The binder covers a surface made mostly of loops on a CUB domain of mouse suppressor of tumorigenicity 14 protein homolog. One loop is rich in valine and proline, while its neighbours present acidic and other polar side chains. The binder is an antibody Fv. All structures and binding effects here, however plausible, are computed rather than measured.

Target sequence: CGGFLSDTQGTFSSPYYPGHYPPNINCTWNIKVPNNRNVKVRFKLFYLVDPNVPVGSCTKDYVEINGEKYCGERSQFVVSSNSSKITVHFHSDHSYTDTGFLAEY

Starting design: VH: QVQLVQSGAELKKPGSSVKVSCKASGYPVAERTNNWVKQAPGQGLEWIGRIKASAGDIHYNQDFKDKATLTVDKSTNTAYMELSSLRSEDTAVYYCARWGDYSFYDWGQGTLVTVSS VL: DIQMTQSPSTLSASVGDRVTITCKASENVKKYLSWYQQKPGKAPKLLIYGASTLKTGVPSRFSGSGSGTDFTLTISSLQPDDFATYYCGQAYNRPFTFGQGTKVEVK

In silico complex, binder last:
């Protein structure tokens, strides 16, 4: 899972999407768009396990971009970069899993 | 599109129990987090608890841990809340709500439960 | 438990008025604050989540601001459809809790 994504635009997802992602994985996507553009990643669907409180720590399953972690059951959102590159990390722990995500860049 | 359709109003006697249903469409209720909220007549909103059946994840407000039981029937895509040992203070409208973006994102229409002798 | 206190409890306003409702949390809830609208006999309806993000389909006259403990819902120009009761709610820590509500009624 993961890889280099060098098209002007494209899609990527958690493993087995729209099925449940596996536990105990780490995936990394390195995205590079043309140099004169800023990359953004749109999460069209996002369902990661986050049972704990206080919320926002994302200690189980998460997507990490620029040091910021994203987890939980979310509506569509966008993460923007000020550059033509962005790295997306996806981590799942040993516990329960969910549908995962579908993203566009 | 998400819809939550709840069962109809209930008139109950003290000491009895009631099971309120919340049929979901537009998402798989067993795979998502569903909440229940109480609103007593003329009062505000009080969180009862939540359930994510696929993860075995059930949490109750301490005030309802001996009152409410949350379950899900995957085959009918329906969430349930059972209230036991009904008393007059349990008279309220009860809502189911889909969790999303750390909020109660979509709501059922509510089920009035009236407890009177 | 995190207590949520709204001000005012009741607000009389006319169509076209700028309406401001505040919500104060007893503990830092970061941005995990939502605003709900409820009309008599109807379920609550999510307006704003994450303190400031409008749910899709909510008119742009609604806005939210704040973080931590102090939050504000603003209606820039009140419309007839906006006479309702408004609740803030935190979902940072369990039990999730709501403000007591603010009724916006015709002046």
């Amino acid at each position: 899972c993961g890889g280099f994504l060098s098209d002007t635009q494209g899609t990527f997802s958690s493993p087995y999407y729209p099925g449940h992602y596996p536990p105990n994985i780490n995936c990394t996507w390195n995205i590079k768009v043309p140099n004169n553009r800023n990359v953004k990643v749109r999460f069209k669907l996002f369902y990661l396990v986050d049972p704990n409180v206080p919320v926002g720590s994302c200690t189980k399953d998460y997507v990490e971009i620029n040091g910021e972690k994203y987890c939980g059951e979310r509506s569509q959102f966008v993460v923007s970069s000020n550059s033509s590159k962005i790295t997306v990390h996806f981590h799942s722990d040993h516990s329960y899993t969910d549908t995962g995500f579908l993203a566009e860049y | 599109q998400v819809q939550l359709v709840q069962s109809g109003a209930e008139l109950k006697k003290p000491g009895s129990s009631v099971k309120v249903s919340c049929k979901a469409s537009g998402y798989p209720v067993a795979e998502r987090t569903n909440n229940w909220v109480k609103q007593a007549p003329g009062q505000g909103l009080e969180w009862i608890g939540r359930i994510k059946a696929s993860a075995g994840d059930i949490h109750y407000n301490q005030d309802f841990k001996d009152k409410a039981t949350l379950t899900v029937d995957k085959s009918t895509n329906t969430a349930y809340m059972e209230l036991s040992s009904l008393r007059s203070e349990d008279t309220a409208v009860y809502y189911c709500a889909r969790w999303g973006d750390y909020s109660f994102y979509d709501w059922g229409q509510g089920t009035l439960v009236t407890v009177s002798s | 438990d995190i207590q949520m206190t709204q001000s005012p409890s009741t607000l009389s306003a006319s169509v076209g008025d700028r309406v401001t409702i505040t919500c104060k949390a007893s503990e830092n809830v970061k941005k995990y604050l939502s605003w709900y609208q409820q009309k008599p006999g109807k379920a609550p309806k999510l307006l704003i989540y994450g303190a400031s993000t409008l749910k899709t389909g909510v008119p742009s006259r609604f806005s939210g601001s704040g973080s931590g403990t102090d939050f504000t819902l603003t209606i820039s120009s009140l419309q007839p459809d906006d006479f309702a009761t408004y609740y803030c709610g935190q979902a940072y820590n369990r039990p999730f809790t709501f403000g007591q509500g603010t009724k916006v009624e015709v002046k």

The prefixes H: and L: mark the binder's heavy and light chains, and target residues have no prefix. Numbering is sequential along each chain. Every trial modifies the running best, initially the starting design.

## Trial 1

H:A55L enlarges a CDR-H2 alanine that rests against Y96. The predicted binding outcome, compared with the starting design, is a gain. Leucine keeps Y96 and also reaches V49, probably burying more hydrophobic surface, while H:W99 gains contact with E73. The substitution is carried forward.

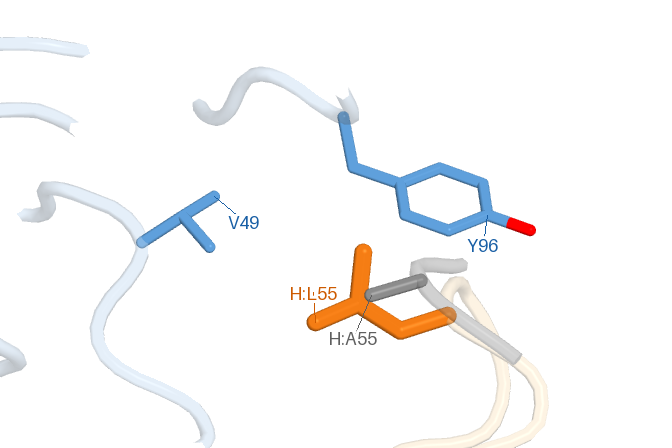
H:A55L near V49 and Y96, with the old side chain gray, the new one orange and target residues blue. Each close-up shows one of several predicted models, with close polar atoms joined by dashes; some don't hold up in repeat predictions, and the text doesn't count them.

## Trial 2

H:L55A, L:N93Q and L:R94Y replace the leucine on V49 and Y96, an asparagine on V53 and P54, and an arginine on V53. As far as predicted binding goes, the set is strongly detrimental. Alanine loses V49, glutamine only grazes its partners, and H:Y102 loses its hydrogen bond to D50. These losses may together outweigh the new tyrosine's packing against V53 and V55.

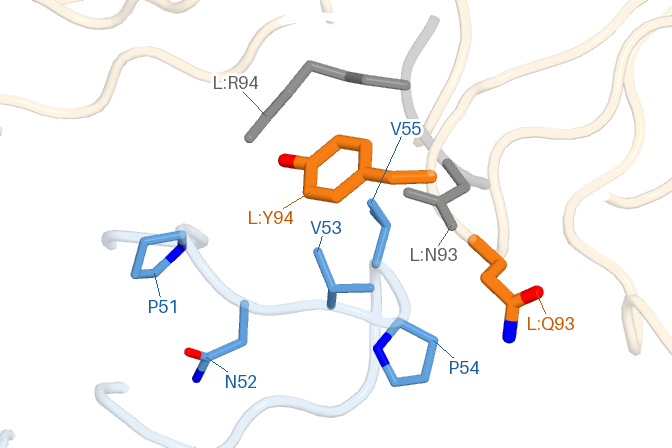
L:R94Y and L:N93Q beside the target loop from P51 to V55.

## Trial 3

L:N93S, L:R94D and L:F96W alter CDR-L3 residues that all touch V53, with L:N93 also meeting P54. Checked in silico, this looks like a downgrade. Aspartate retains V53, but serine makes only marginal contact and tryptophan has no steady partner. Poorer coverage of the nonpolar loop is a plausible cause.

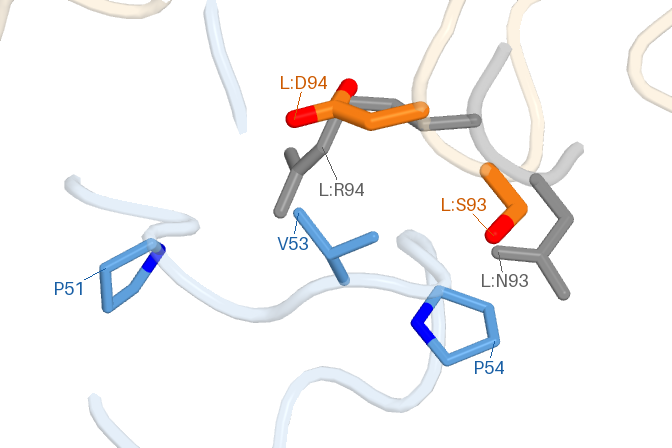
L:N93S and L:R94D with P51, V53 and P54.

## Trial 4

H:L55T and L:Y32F change the residues covering V49 and Y96, and V55, respectively. They accompany H:D101Y, which replaces a CDR-H3 aspartate that pairs backbones with E73, lies against R74 and S75, and hydrogen-bonds to the backbone and side chain of S75. The computed outcome against the running best is a large loss. The binder cannot be placed reliably, so its new contacts are unknown, but disrupted bonding around S75 is one possible cause.

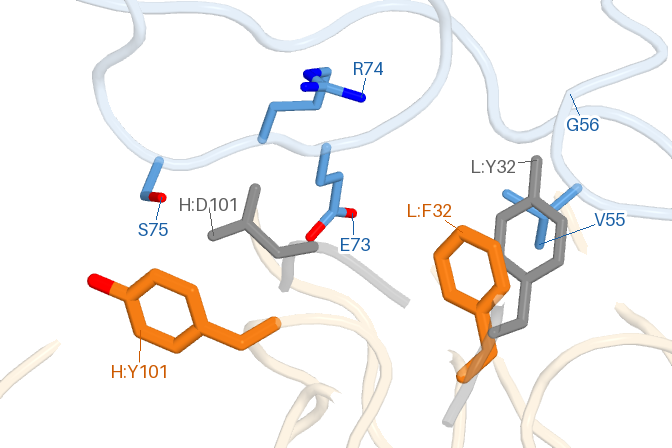
H:D101Y and L:Y32F with V55, G56, E73, R74 and S75.

## Trial 5

H:I58T changes a CDR-H2 residue without steady target contact, and L:F96W enlarges a ring touching V53. For modelled binding, the pair is neutral. Here tryptophan keeps V53, apparently doing the same job as phenylalanine, although H:W99 loses contact with E73. Neither substitution is kept.

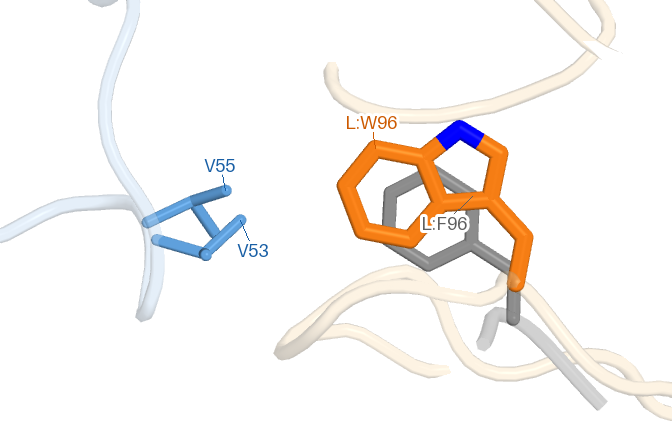
L:F96W with V53 and V55.

## Trial 6

H:T33N, H:D101Y and L:Y32K replace the CDR-H1 threonine hydrogen-bonded to E73, the aspartate bonded to E73 and S75, and the tyrosine on V55. In silico, the combination looks like a severe downgrade. No dependable binding arrangement emerges, perhaps because contacts with two target loops are disturbed at once.

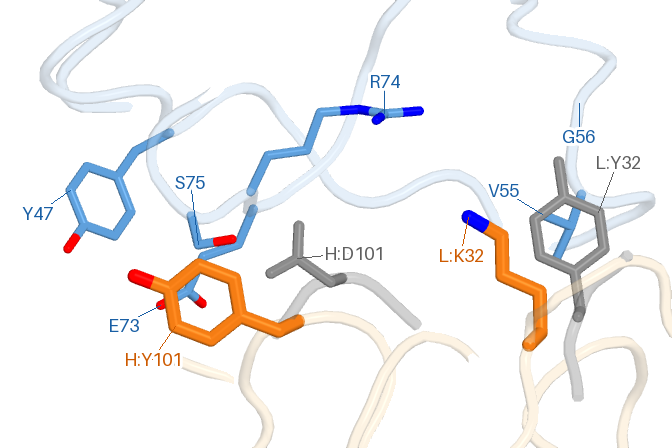
H:D101Y and L:Y32K with Y47, V55, E73, R74 and S75.

## Trial 7

H:W99Y and L:Y32W exchange the aromatic rings lying against E73 and V55, respectively. Relative to the running best, the predicted outcome is a wash. L:W32 keeps V55, whereas H:Y99 only brushes V55 and E73. A new salt bridge from H:D101 to R74 and packing of L:Y92 against V55 may compensate. The pair is not retained.

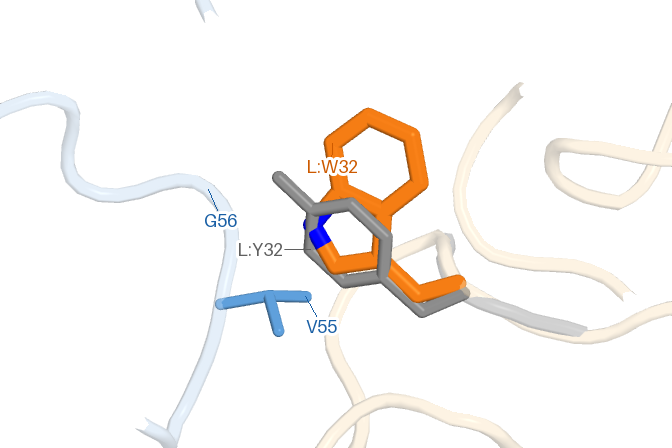
L:Y32W with V55 and G56.

## Trial 8

H:I58T now alters the noncontacting isoleucine on its own. As far as computed binding goes, it is neutral. Threonine also finds no lasting partner, which probably explains the indifference, and the running best stands.

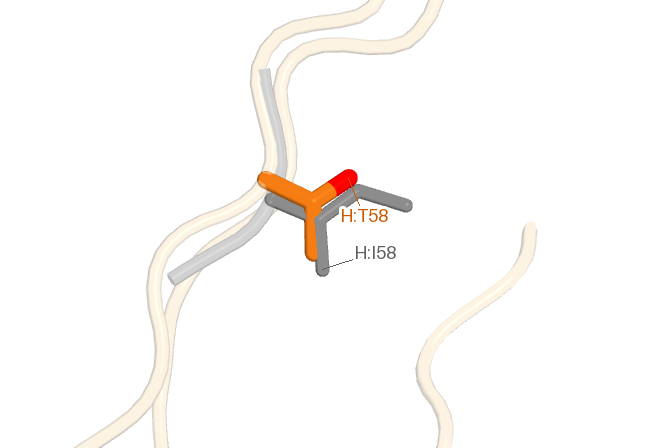
H:I58T, with no target residue near enough to draw.

## Trial 9

H:T33K, L:Y32T and L:N93F replace the threonine bonded to E73, the tyrosine on V55, and the asparagine on V53 and P54. The modelled variant looks like a major downgrade, and its placement is uncertain. Lysine complements E73 in charge but may be too long for the threonine's site, although its effect cannot be separated from the light-chain changes.

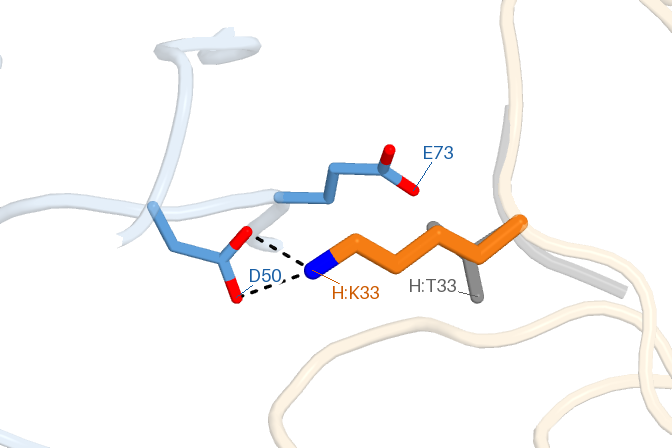
H:T33K with D50 and E73.

## Trial 10

L:A91M lengthens a CDR-L3 side chain that just grazes V55. The predicted result is level with the running best. Methionine makes equally faint contact, suggesting that length alone adds no useful packing, and the variant is set aside.

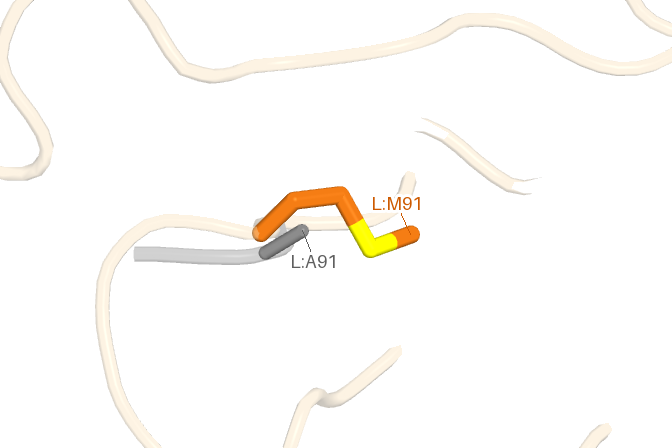
L:A91M, with no target residue near enough to draw.

## Trial 11

H:D101E extends the aspartate bonded to E73 and S75, and L:R94L replaces the arginine on V53. With them, H:Y102R removes a tyrosine that touches V55 and hydrogen-bonds to D50 and the C71 backbone. For predicted binding, the set is highly detrimental. No trustworthy complex results, possibly because adjacent CDR-H3 residues with specific hydrogen bonds change together.

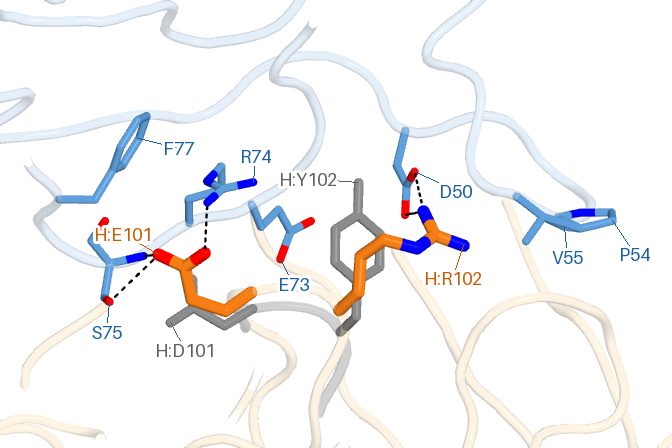
H:D101E and H:Y102R with D50, V55, E73, R74 and S75.

## Trial 12

L:A91M, L:R94L and L:F96W change the alanine near V55 and the arginine and phenylalanine on V53. Checked in silico, this looks like an upgrade, and all three enter the running best. Leucine holds V53, tryptophan spans V53 and V55, methionine remains marginal, and L:N93 loses V53.

A more hydrophobic CDR-L3 plausibly suits these valines. L:A91M and L:F96W bring no gain in trials 10 and 5, so the benefit may stem from L:R94L or from the combination.

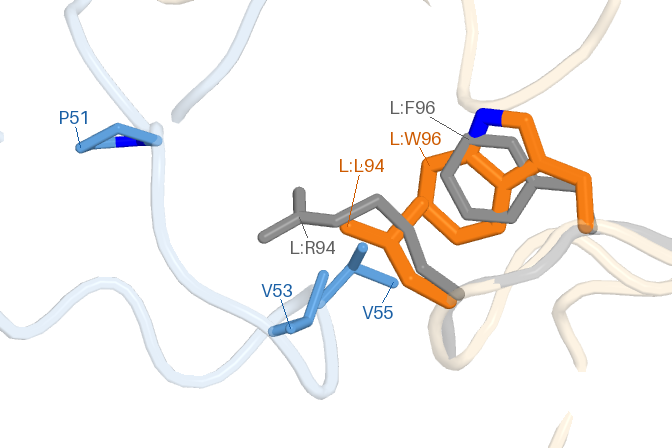
L:R94L and L:F96W with P51, V53 and V55.

## Trial 13

H:Y102H replaces the tyrosine contacting D50, V55 and C71, while L:Y92W replaces one that rests on P54 and pairs backbones with V55. The computed outcome against the running best is a large loss. Tryptophan preserves the old contacts and adds packing against V55. Histidine keeps V55 and hydrogen-bonds to R74 but gives up D50 and C71, and H:W99 loses E73. The missing tyrosine hydrogen bonds are a likely, though not isolated, cause.

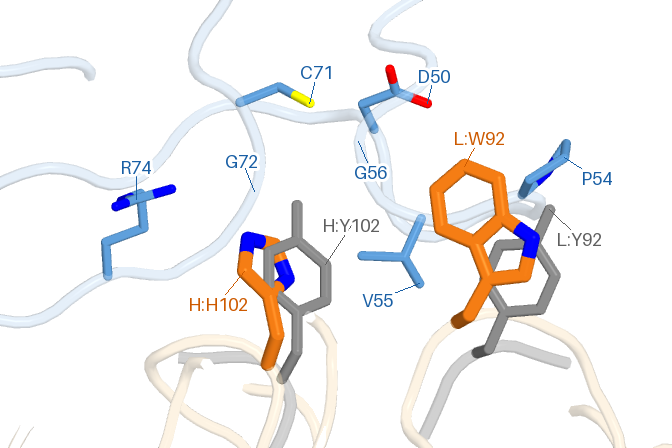
H:Y102H and L:Y92W with D50, P54, V55, C71 and R74.

## Trial 14

H:R50Y replaces an arginine hydrogen-bonded to the P51 backbone, and H:Y102F removes the hydroxyl from the tyrosine bonded to D50 and C71. For modelled binding, the pair is detrimental. H:Y50 finds no steady partner and H:F102 retains only V55. Elsewhere, L:Y32 gains G56 and L:W96 loses V55. Ring packing seems unable to replace the lost hydrogen bonds, though either substitution could be responsible.

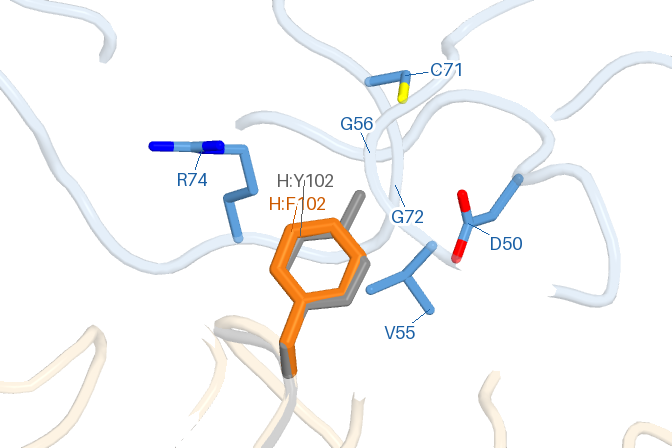
H:Y102F with D50, V55, G56 and C71.

## Trial 15

H:D101Y alone replaces the aspartate lying along E73, R74 and S75. In silico, it looks like a severe downgrade, and the binder has no reliable position. A bulky ring probably cannot reproduce the short carboxylate's hydrogen bonding at S75. This substitution could suffice to explain trials 4 and 6, leaving their other changes unjudged.

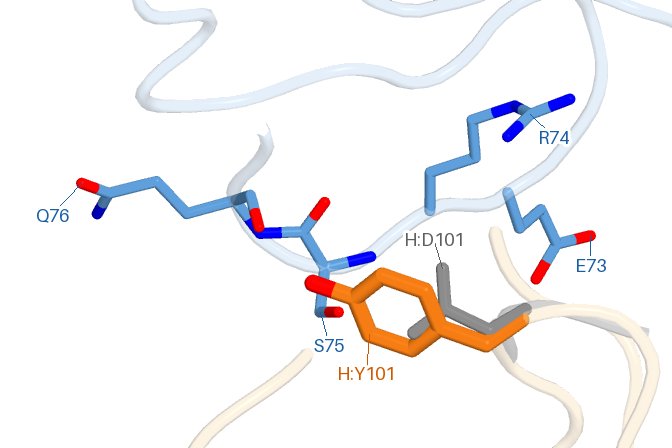
H:D101Y laid onto the earlier design's pose, with E73, R74, S75 and Q76.

## Trial 16

H:I58T changes the noncontacting isoleucine, and H:G100L adds a side chain to a CDR-H3 glycine that skims E73. The predicted outcome relative to the running best is a gain, and both are kept. Leucine lies against E73, R74 and S75, while threonine still has no steady contact. Since H:I58T is neutral in trial 8, leucine probably supplies the benefit by covering the nonpolar portions of these polar residues.

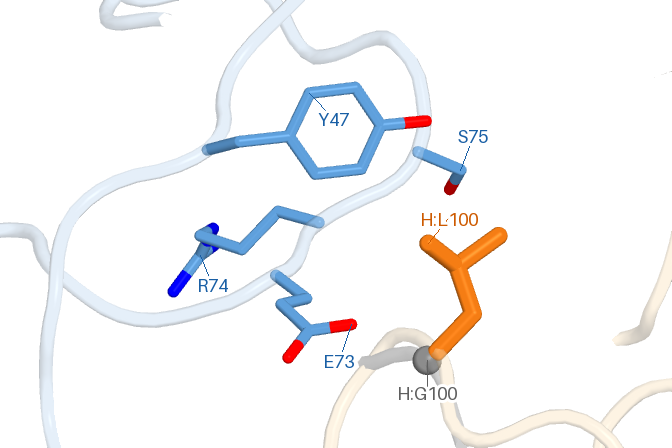
H:G100L with Y47, E73, R74 and S75.

## Trial 17

L:Y49D replaces a framework tyrosine that only brushes S75 in the running best. As far as predicted binding goes, it is neutral and is not kept. Aspartate makes no lasting contact, while H:D101 gains a salt bridge to R74. The position appears peripheral.

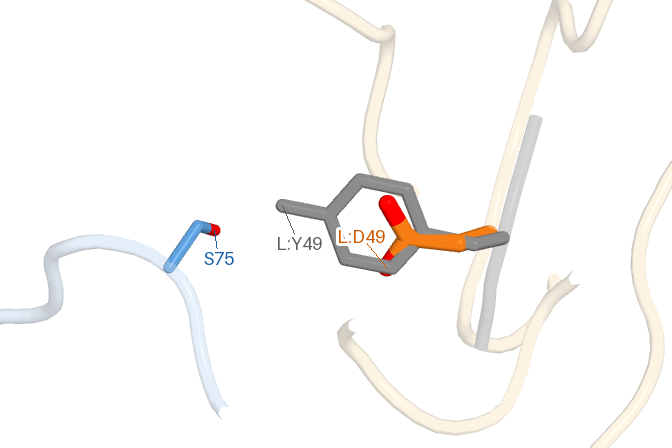
L:Y49D with S75.

## Overall best design

The best design comes from trial 16 and carries H:A55L, H:I58T, H:G100L, L:A91M, L:R94L and L:F96W. It is predicted to bind far better than the start, with a confidently modelled interface.

Final design: VH: QVQLVQSGAELKKPGSSVKVSCKASGYPVAERTNNWVKQAPGQGLEWIGRIKASLGDTHYNQDFKDKATLTVDKSTNTAYMELSSLRSEDTAVYYCARWLDYSFYDWGQGTLVTVSS VL: DIQMTQSPSTLSASVGDRVTITCKASENVKKYLSWYQQKPGKAPKLLIYGASTLKTGVPSRFSGSGSGTDFTLTISSLQPDDFATYYCGQMYNLPWTFGQGTKVEVK

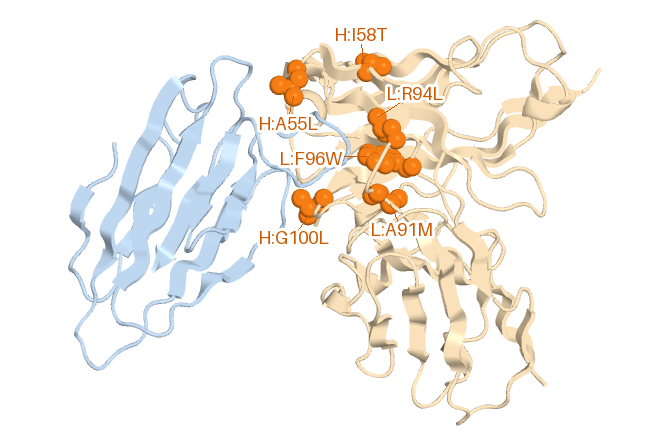
The final complex, with the target pale blue, the binder pale orange and side chains that differ from the start as orange spheres.

The predictions favor a preserved polar core with added hydrophobic packing around it. The core has a short aspartate at H:101 for S75 and a tyrosine at H:102 for D50 and C71. It also keeps H:T33 on E73 and H:R50 on P51, though of these four positions only H:101 is tested alone. H:E31 bonds to H20, H:R32 forms a salt bridge with D98, and H:K52 pairs with E73 and D98, but these remain untested.

For packing, the predictions favor leucine at H:55 against V49 and Y96, leucine at H:100 along E73 to S75, and the CDR-L3 combination that places L:L94 and L:W96 against the valine-rich loop. Aromatic residues at L:32 and L:92 complete the coverage of V55 and P54. The changes tried at H:58, L:49 and L:91 offer little alone. The changes to avoid, on these predictions, are a bulky ring at H:101 and combinations that remove core hydrogen bonds or loosen contact with V53 and P54.